# Side-chain swaps in a nanobody against an RNA polymerase sigma factor

A tyrosine on a loop stands out in an otherwise helical site on the target, an RNA polymerase sigma factor from Bacillota, of which the sequence may cover a single domain. The binder is a nanobody of 112 residues. All structures and effects on binding described here come from computation, not experiment.

Target sequence: MKDIEKIYKLYKDNIFKYLISLTYNPSLSEDLLSETFIRAIKSIYRFKGDSNIKTWLFSIARYTWYDYLIFWQKECRLLA

Starting nanobody: EVQLVESGGGLVQAGGSLRLSCVASGITSISDYMAWYRQPPGNERDWVATIIDDDIIYADSVKGRFTVSRDNAKNTLYLQMNSLEPEDTATYYCWDIDNFIWGQGTLVTVSS

Structure prediction before any mutation:
Amino acid sequence: MKDIEKIYKLYKDNIFKYLISLTYNPSLSEDLLSETFIRAIKSIYRFKGDSNIKTWLFSIARYTWYDYLIFWQKECRLLA
Amino acid sequence: EVQLVESGGGLVQAGGSLRLSCVASGITSISDYMAWYRQPPGNERDWVATIIDDDIIYADSVKGRFTVSRDNAKNTLYLQMNSLEPEDTATYYCWDIDNFIWGQGTLVTVSS
């Protein structure tokens, strides 16, 4: 886990700003950043470290945002 | 009092090219964290590209046709738009992510 903490500290600000660029919402982006980190922790054992770790993290962040949109759309339909 | 000013918009025929500029004033350098957005007439604002330091991420609809570049000496961010289609018709905005500042926009009209 120490290696993932170093990776998170190194790139968290870049991931945060990328999420802000997608959401236009800093508060939501803080939540999505936390979820991105959780997903990265769960997936890091499959990343071999032989390619661009930053690109891998950006993709996790993008899919975290897309999953939020899909979830929110489903919740709105269920509550209606 | 940081301001962003977009320019370079205009009327272009389909298949043509335009280069948009975003010039920052009120600071000595343009931010390392920028984005391009566009708003087609009567439609929602669409994300176009995000610039994070040296990394540039494009929306799928423009990937391969649009290229972002930067000239720090001129405090300018560029959007090179090639192979333009009528669907690219929109007001284009640059956005400074750090300062939460939008430009005023520049209109691009692509005719058939």

Numbering is sequential along each chain rather than by an antibody scheme. The nanobody's CDR3 meets the target around Ile20 and the loop tyrosine, Tyr24, while CDR2 covers target Tyr18 and Phe58. Each candidate is made from, and compared with, the best design so far, called the template.

## Phenylalanine 100 to alanine

Phe100, in CDR3, rests against target Tyr24 and Pro26. The alanine variant is predicted to perform worse than the template. No reliable bound arrangement emerges, plausibly because a methyl group cannot cover the two rings that the phenyl group reaches. Phe100 stays.

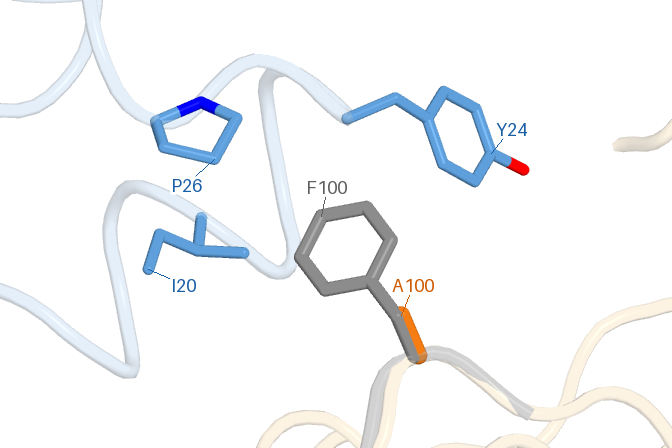
Phenylalanine 100 to alanine beside target Ile20, Tyr24 and Pro26, with the old side chain gray, the new one orange and target residues blue. The close-ups each come from a single predicted structure, whose polar contacts are dashed; the text follows the consensus of the predictions, so the two can differ.

## Isoleucine 52 to valine

Ile52, in CDR2, touches target Asn14, Lys17, Tyr18 and Phe58. If tested, the valine candidate is expected to come out about level with the template. Valine loses Lys17 but keeps the others, and binder Asp53 gains a hydrogen bond to target Asn14, which may offset the loss. The template is unchanged.

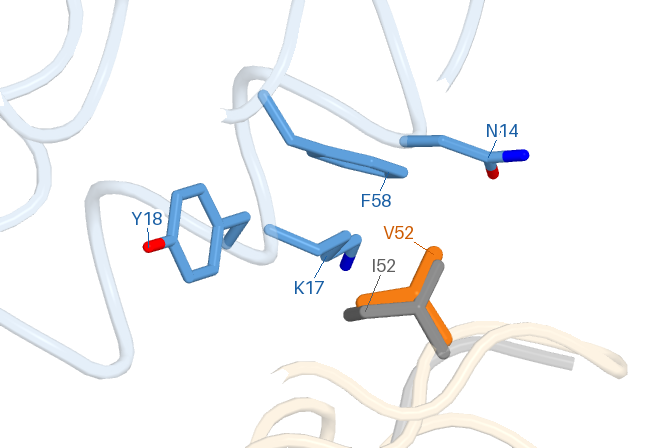
Isoleucine 52 to valine among target Asn14, Lys17, Tyr18 and Phe58.

## Tyrosine 33 to phenylalanine

Tyr33, in CDR1, lies against target Lys17. Removing its hydroxyl appears to hurt modelled binding, and tyrosine is kept. The candidate cannot be placed with confidence. A polar ring tip may suit these surroundings, although the starting contacts show no hydrogen bond to explain the loss.

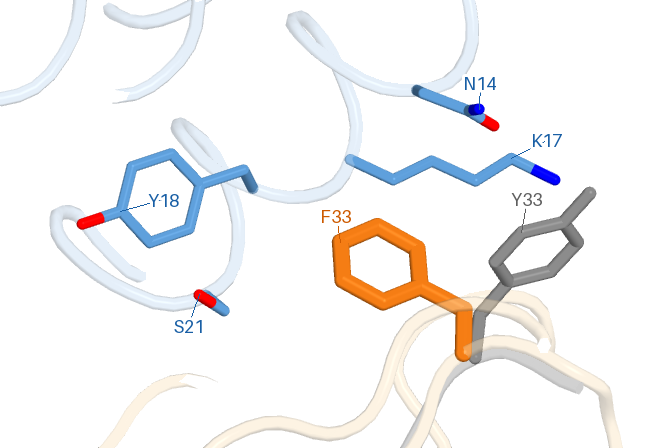
Tyrosine 33 to phenylalanine, overlaid on the template's pose, near target Asn14, Lys17, Tyr18 and Ser21.

## Aspartate 98 to tyrosine

Consider next Asp98 of CDR3, which forms a salt bridge with target Lys17. Tyrosine here weakens predicted binding and is not adopted. The binding geometry becomes uncertain, probably because a bulky neutral ring cannot replace a carboxylate as partner to the lysine's positive charge.

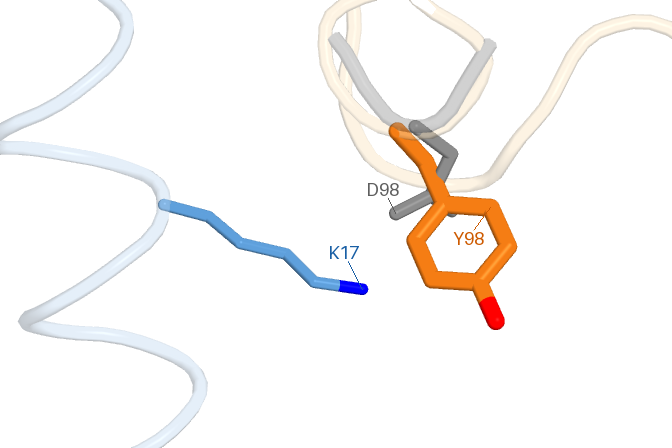
Aspartate 98 to tyrosine, overlaid on the template's pose, beside target Lys17.

## Tryptophan 95 to phenylalanine

Trp95, in CDR3, spans target Ile20, Ser21 and Tyr24. The computed effect of phenylalanine is roughly neutral, so the template stands. The smaller ring reaches only Ser21, and the nanobody shifts. Binder Tyr33 moves from target Lys17 to Asn14 and Phe58, binder Tyr37 trades its hydrogen bond to the Ser21 backbone for one to the side chain, and binder Thr50 loses its own bond to that serine. The new contacts may compensate for those surrendered.

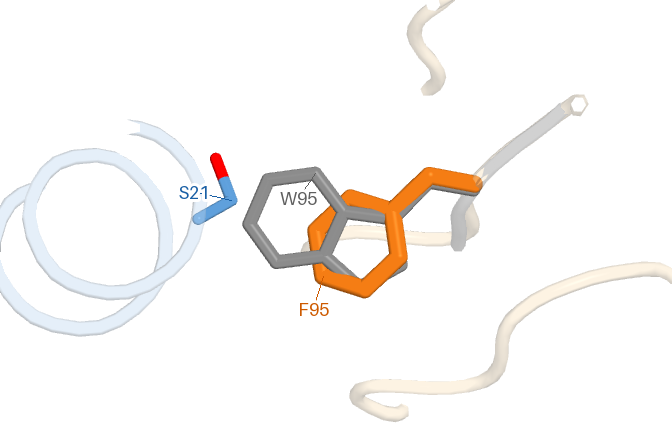
Tryptophan 95 to phenylalanine beside target Ser21, with the old binder overlaid on the new pose.

## Isoleucine 57 to leucine

Ile57, in CDR2, sits against target Tyr18 and Phe58. The leucine variant is predicted to outperform the template, and replaces it. Its partners are the same, so contacts alone do not explain the gain. Branching farther from the backbone may let the side chain fit the two rings more closely.

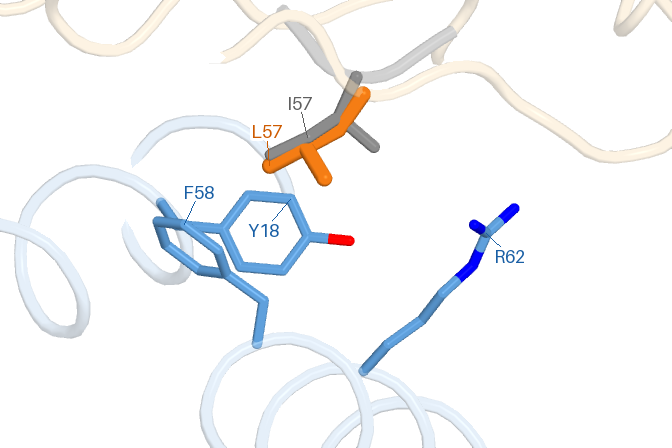
Isoleucine 57 to leucine near target Tyr18, Phe58 and Arg62.

## Isoleucine 97 to valine

Ile97, in CDR3, contacts target Ile20 and Ser21. In a test, valine would be expected to fall behind the template, which now carries Leu57. No dependable complex is obtained. The deleted carbon probably supplies useful nonpolar contact with target Ile20, and the swap is dropped.

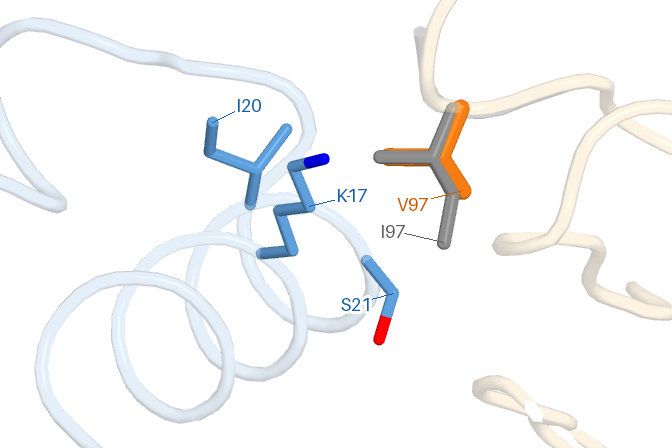
Isoleucine 97 to valine, overlaid on the template's pose, near target Lys17, Ile20 and Ser21.

## Isoleucine 97 to tryptophan

The same isoleucine, against target Ile20 and Ser21, now gives way to a large indole. This appears to hurt modelled binding severely, and the placement is again unresolved. Crowding is the likely cause. Together with the valine result, it suggests a space closely matched to isoleucine, which remains.

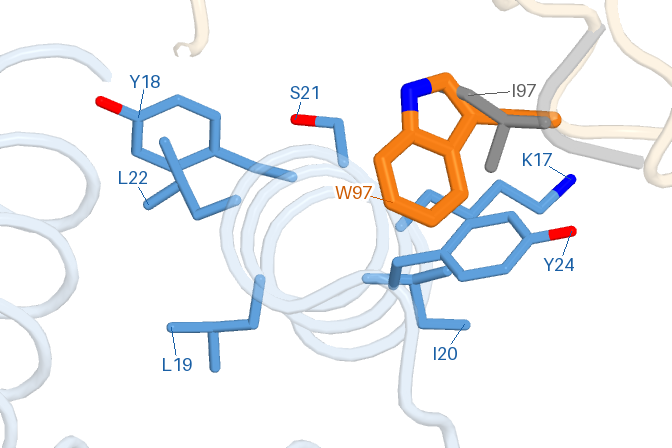
Isoleucine 97 to tryptophan, overlaid on the template's pose, with target Lys17 through Leu22 and Tyr24.

## Threonine 50 to alanine

Thr50, in CDR2, touches target Tyr18 and Ser21 and hydrogen-bonds to the serine. Alanine greatly weakens predicted binding and is rejected. The candidate finds no convincing orientation, presumably because it gives up both the bonding hydroxyl and some close packing.

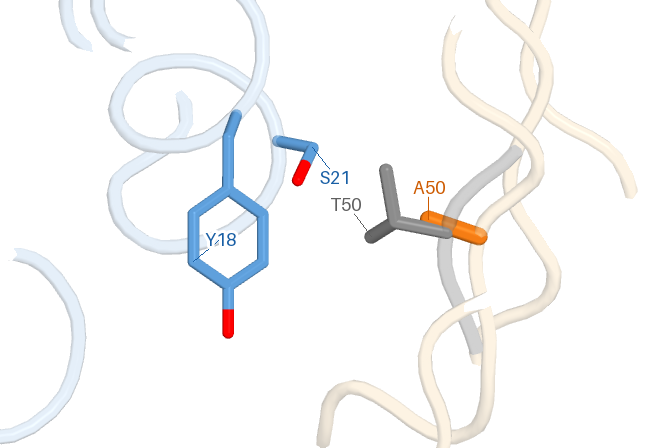
Threonine 50 to alanine, overlaid on the template's pose, beside target Tyr18 and Ser21.

## Leucine 57 to phenylalanine

Binder Leu57 lies against target Tyr18 and Phe58. The computed effect of phenylalanine is strongly favorable, and this candidate becomes the template. Phe57 keeps both partners, while binder Trp47 loses contact with Tyr18, and binder Ile52 and Asp55 with Phe58. A broad aromatic face probably suits this pair of target rings well enough to outweigh those losses.

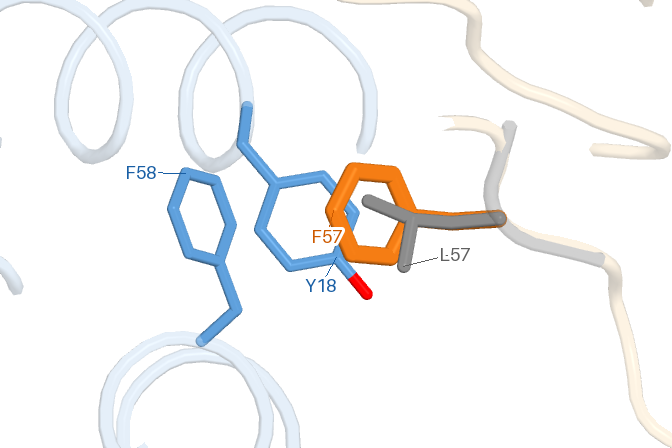
Leucine 57 to phenylalanine against target Tyr18 and Phe58.

## Alanine 35 to proline and isoleucine 52 to methionine

Ala35, in CDR1, only grazes target Ser21, while binder Ile52 now meets target Asn14, Lys17 and Tyr18. With proline and methionine in their places, the variant is predicted to perform far worse than the template and is discarded. Its position on the target is unclear. Proline might distort the backbone, or methionine might be too long, but their effects cannot be separated.

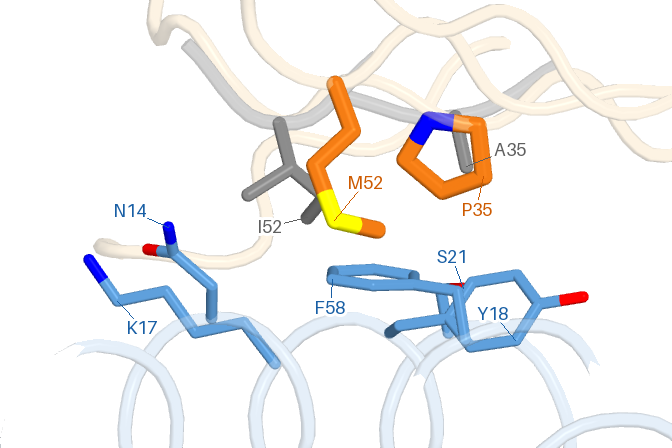
Alanine 35 to proline and isoleucine 52 to methionine, with target Asn14, Lys17, Tyr18, Ser21 and Phe58.

## Isoleucine 52 to valine and phenylalanine 100 to tryptophan

In this template, Ile52 touches target Asn14, Lys17 and Tyr18, and Phe100 touches target Ile20, Tyr24 and Pro26. If tested, the double swap is expected to come out ahead, and both changes are carried forward. Trp100 retains those neighbors and adds a hydrogen bond to Tyr24. Val52 releases Lys17, and binder Tyr33 gains a hydrogen bond to target Asn14. Valine alone is about neutral in the starting design, which points toward tryptophan as the source of the gain, but neither swap is isolated on this template.

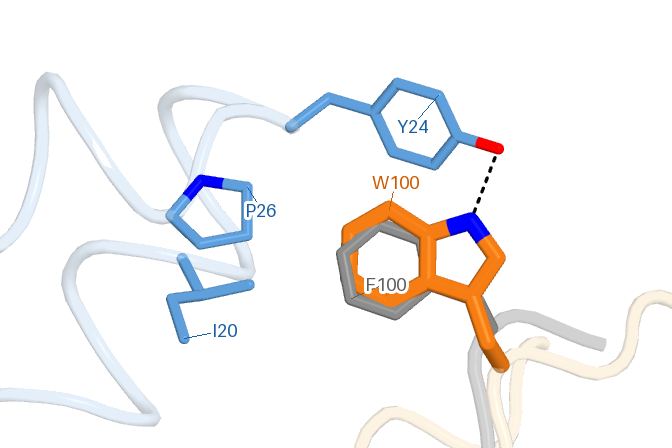
Phenylalanine 100 to tryptophan beside target Ile20, Tyr24 and Pro26.

## Phenylalanine 57 to tyrosine

Binder Phe57 engages target Tyr18 and Phe58. Adding a hydroxyl appears to damage modelled binding badly, so phenylalanine stays. Tyr57 touches the same rings, while binder Asp55 loses its packing against target Lys54. So small a change hardly explains the penalty, which may reflect a polar group left without a partner in a nonpolar patch.

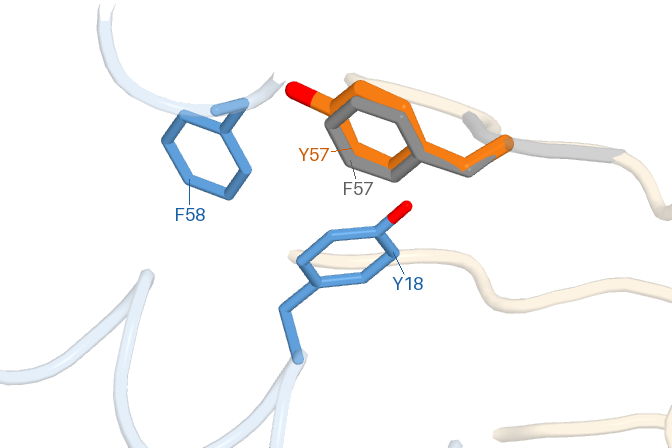
Phenylalanine 57 to tyrosine against target Tyr18 and Phe58.

## Alanine 35 to valine and tryptophan 100 to tyrosine

Binder Ala35 just brushes target Ser21, whereas Trp100 covers target Ile20, Tyr24 and Pro26 and hydrogen-bonds to Tyr24. Together, valine and tyrosine sharply weaken predicted binding, and neither is kept. Val35 presses on Ser21, and Tyr100 makes no lasting target contact. Binder Tyr33 and Tyr37 lose their hydrogen bonds to target Asn14 and the Ser21 backbone, binder Ile97 exchanges Ser21 for Lys17, and binder Arg45 reaches target Tyr24. Crowding at the serine and loss of the indole could each contribute.

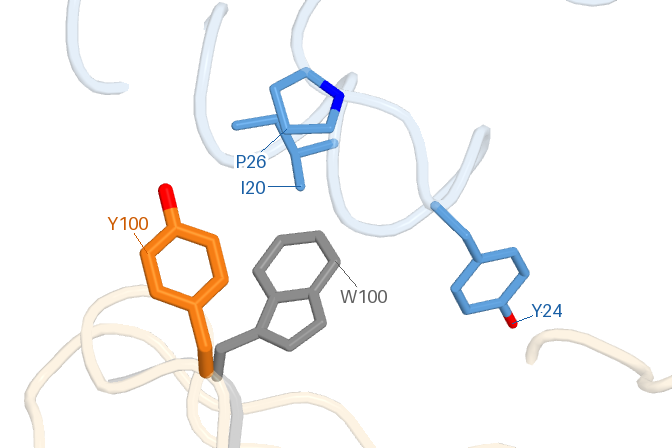
Tryptophan 100 to tyrosine near target Ile20, Tyr24 and Pro26.

## Threonine 50 to leucine

Binder Thr50 still contacts target Tyr18 and hydrogen-bonds to Ser21. The computed effect of leucine is strongly unfavorable, and threonine is retained. No well-defined complex results. Since both smaller and larger nonpolar replacements fare badly, the position probably needs a compact side chain with a hydroxyl.

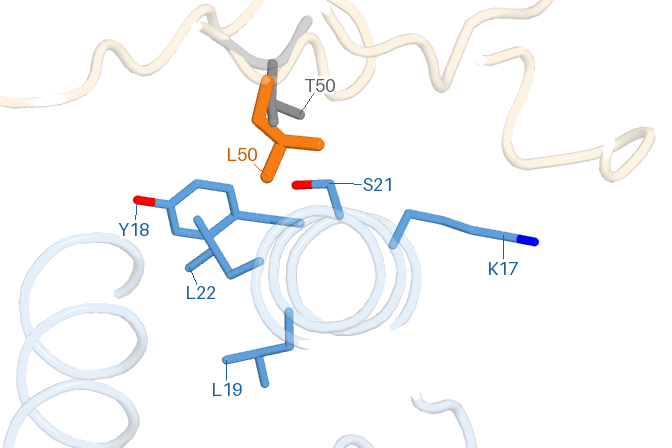
Threonine 50 to leucine, overlaid on the template's pose, near target Lys17, Tyr18, Leu19, Ser21 and Leu22.

## Alanine 35 to asparagine

Binder Ala35 makes only glancing contact with target Ser21. The asparagine variant is predicted to perform far worse than the template and is set aside. Asn35 sits against the serine, but binder Ile97 leaves target Ile20 and Ser21 for Lys17. Filling this gap seems to displace a more valuable contact.

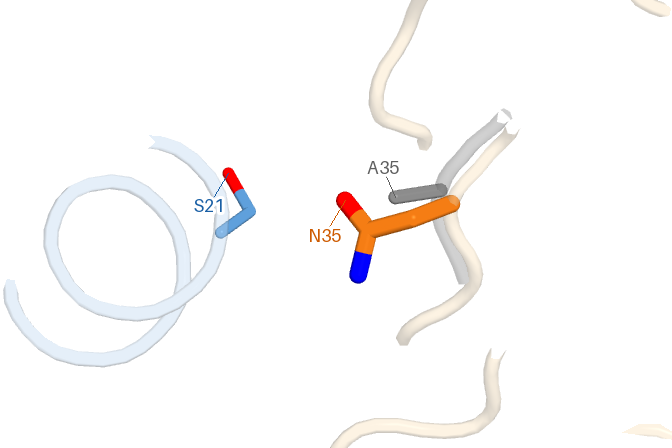
Alanine 35 to asparagine beside target Ser21.

## The resulting design

The best design carries isoleucine 52 to valine, isoleucine 57 to phenylalanine and phenylalanine 100 to tryptophan. It is predicted to bind far better than the starting nanobody, through a confidently modelled interface.

Final nanobody: EVQLVESGGGLVQAGGSLRLSCVASGITSISDYMAWYRQPPGNERDWVATIVDDDIFYADSVKGRFTVSRDNAKNTLYLQMNSLEPEDTATYYCWDIDNWIWGQGTLVTVSS

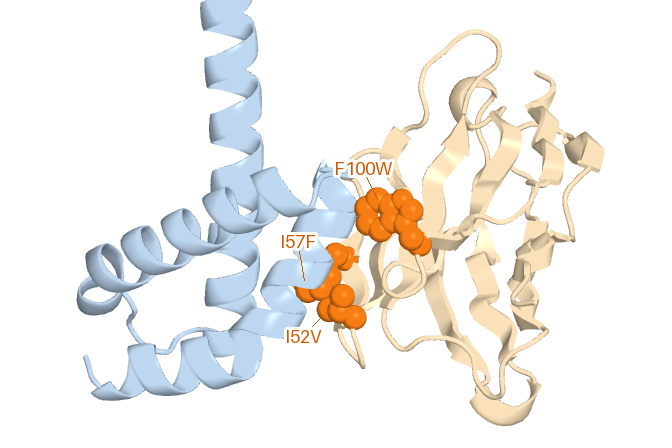
The whole final complex, with the target pale blue, the binder pale orange and side chains that differ from the start as orange spheres.

## What the target asks of a binder

The predictions favor aromatic side chains at two patches. Against target Tyr18 and Phe58, binder position 57 does best with phenylalanine, followed by leucine and then isoleucine, while tyrosine is a poor substitute. Against target Ile20, Tyr24 and Pro26, the preferred design has tryptophan at position 100, offering both a broad surface and a hydrogen bond.

Around target Ser21, the predictions favor preserving the existing fit: Thr50 for its hydrogen bond, Ile97 for its size and a small alanine at position 35. They also favor keeping the charge of Asp98 opposite target Lys17, and the hydroxyl of Tyr33. The final model includes hydrogen bonds from binder Tyr37 and Trp102 to target Ser21 and Tyr24, and salt bridges from binder Asp55 and Asp60 to target Lys54 and Arg62, although no swap probes these. Binder positions 52 and 95 tolerate somewhat smaller residues of the same kind. The changes to avoid, on these predictions, are added bulk near the serine, a trimmed side chain at position 97 or 100, and removal of the polar groups at positions 33, 50 and 98.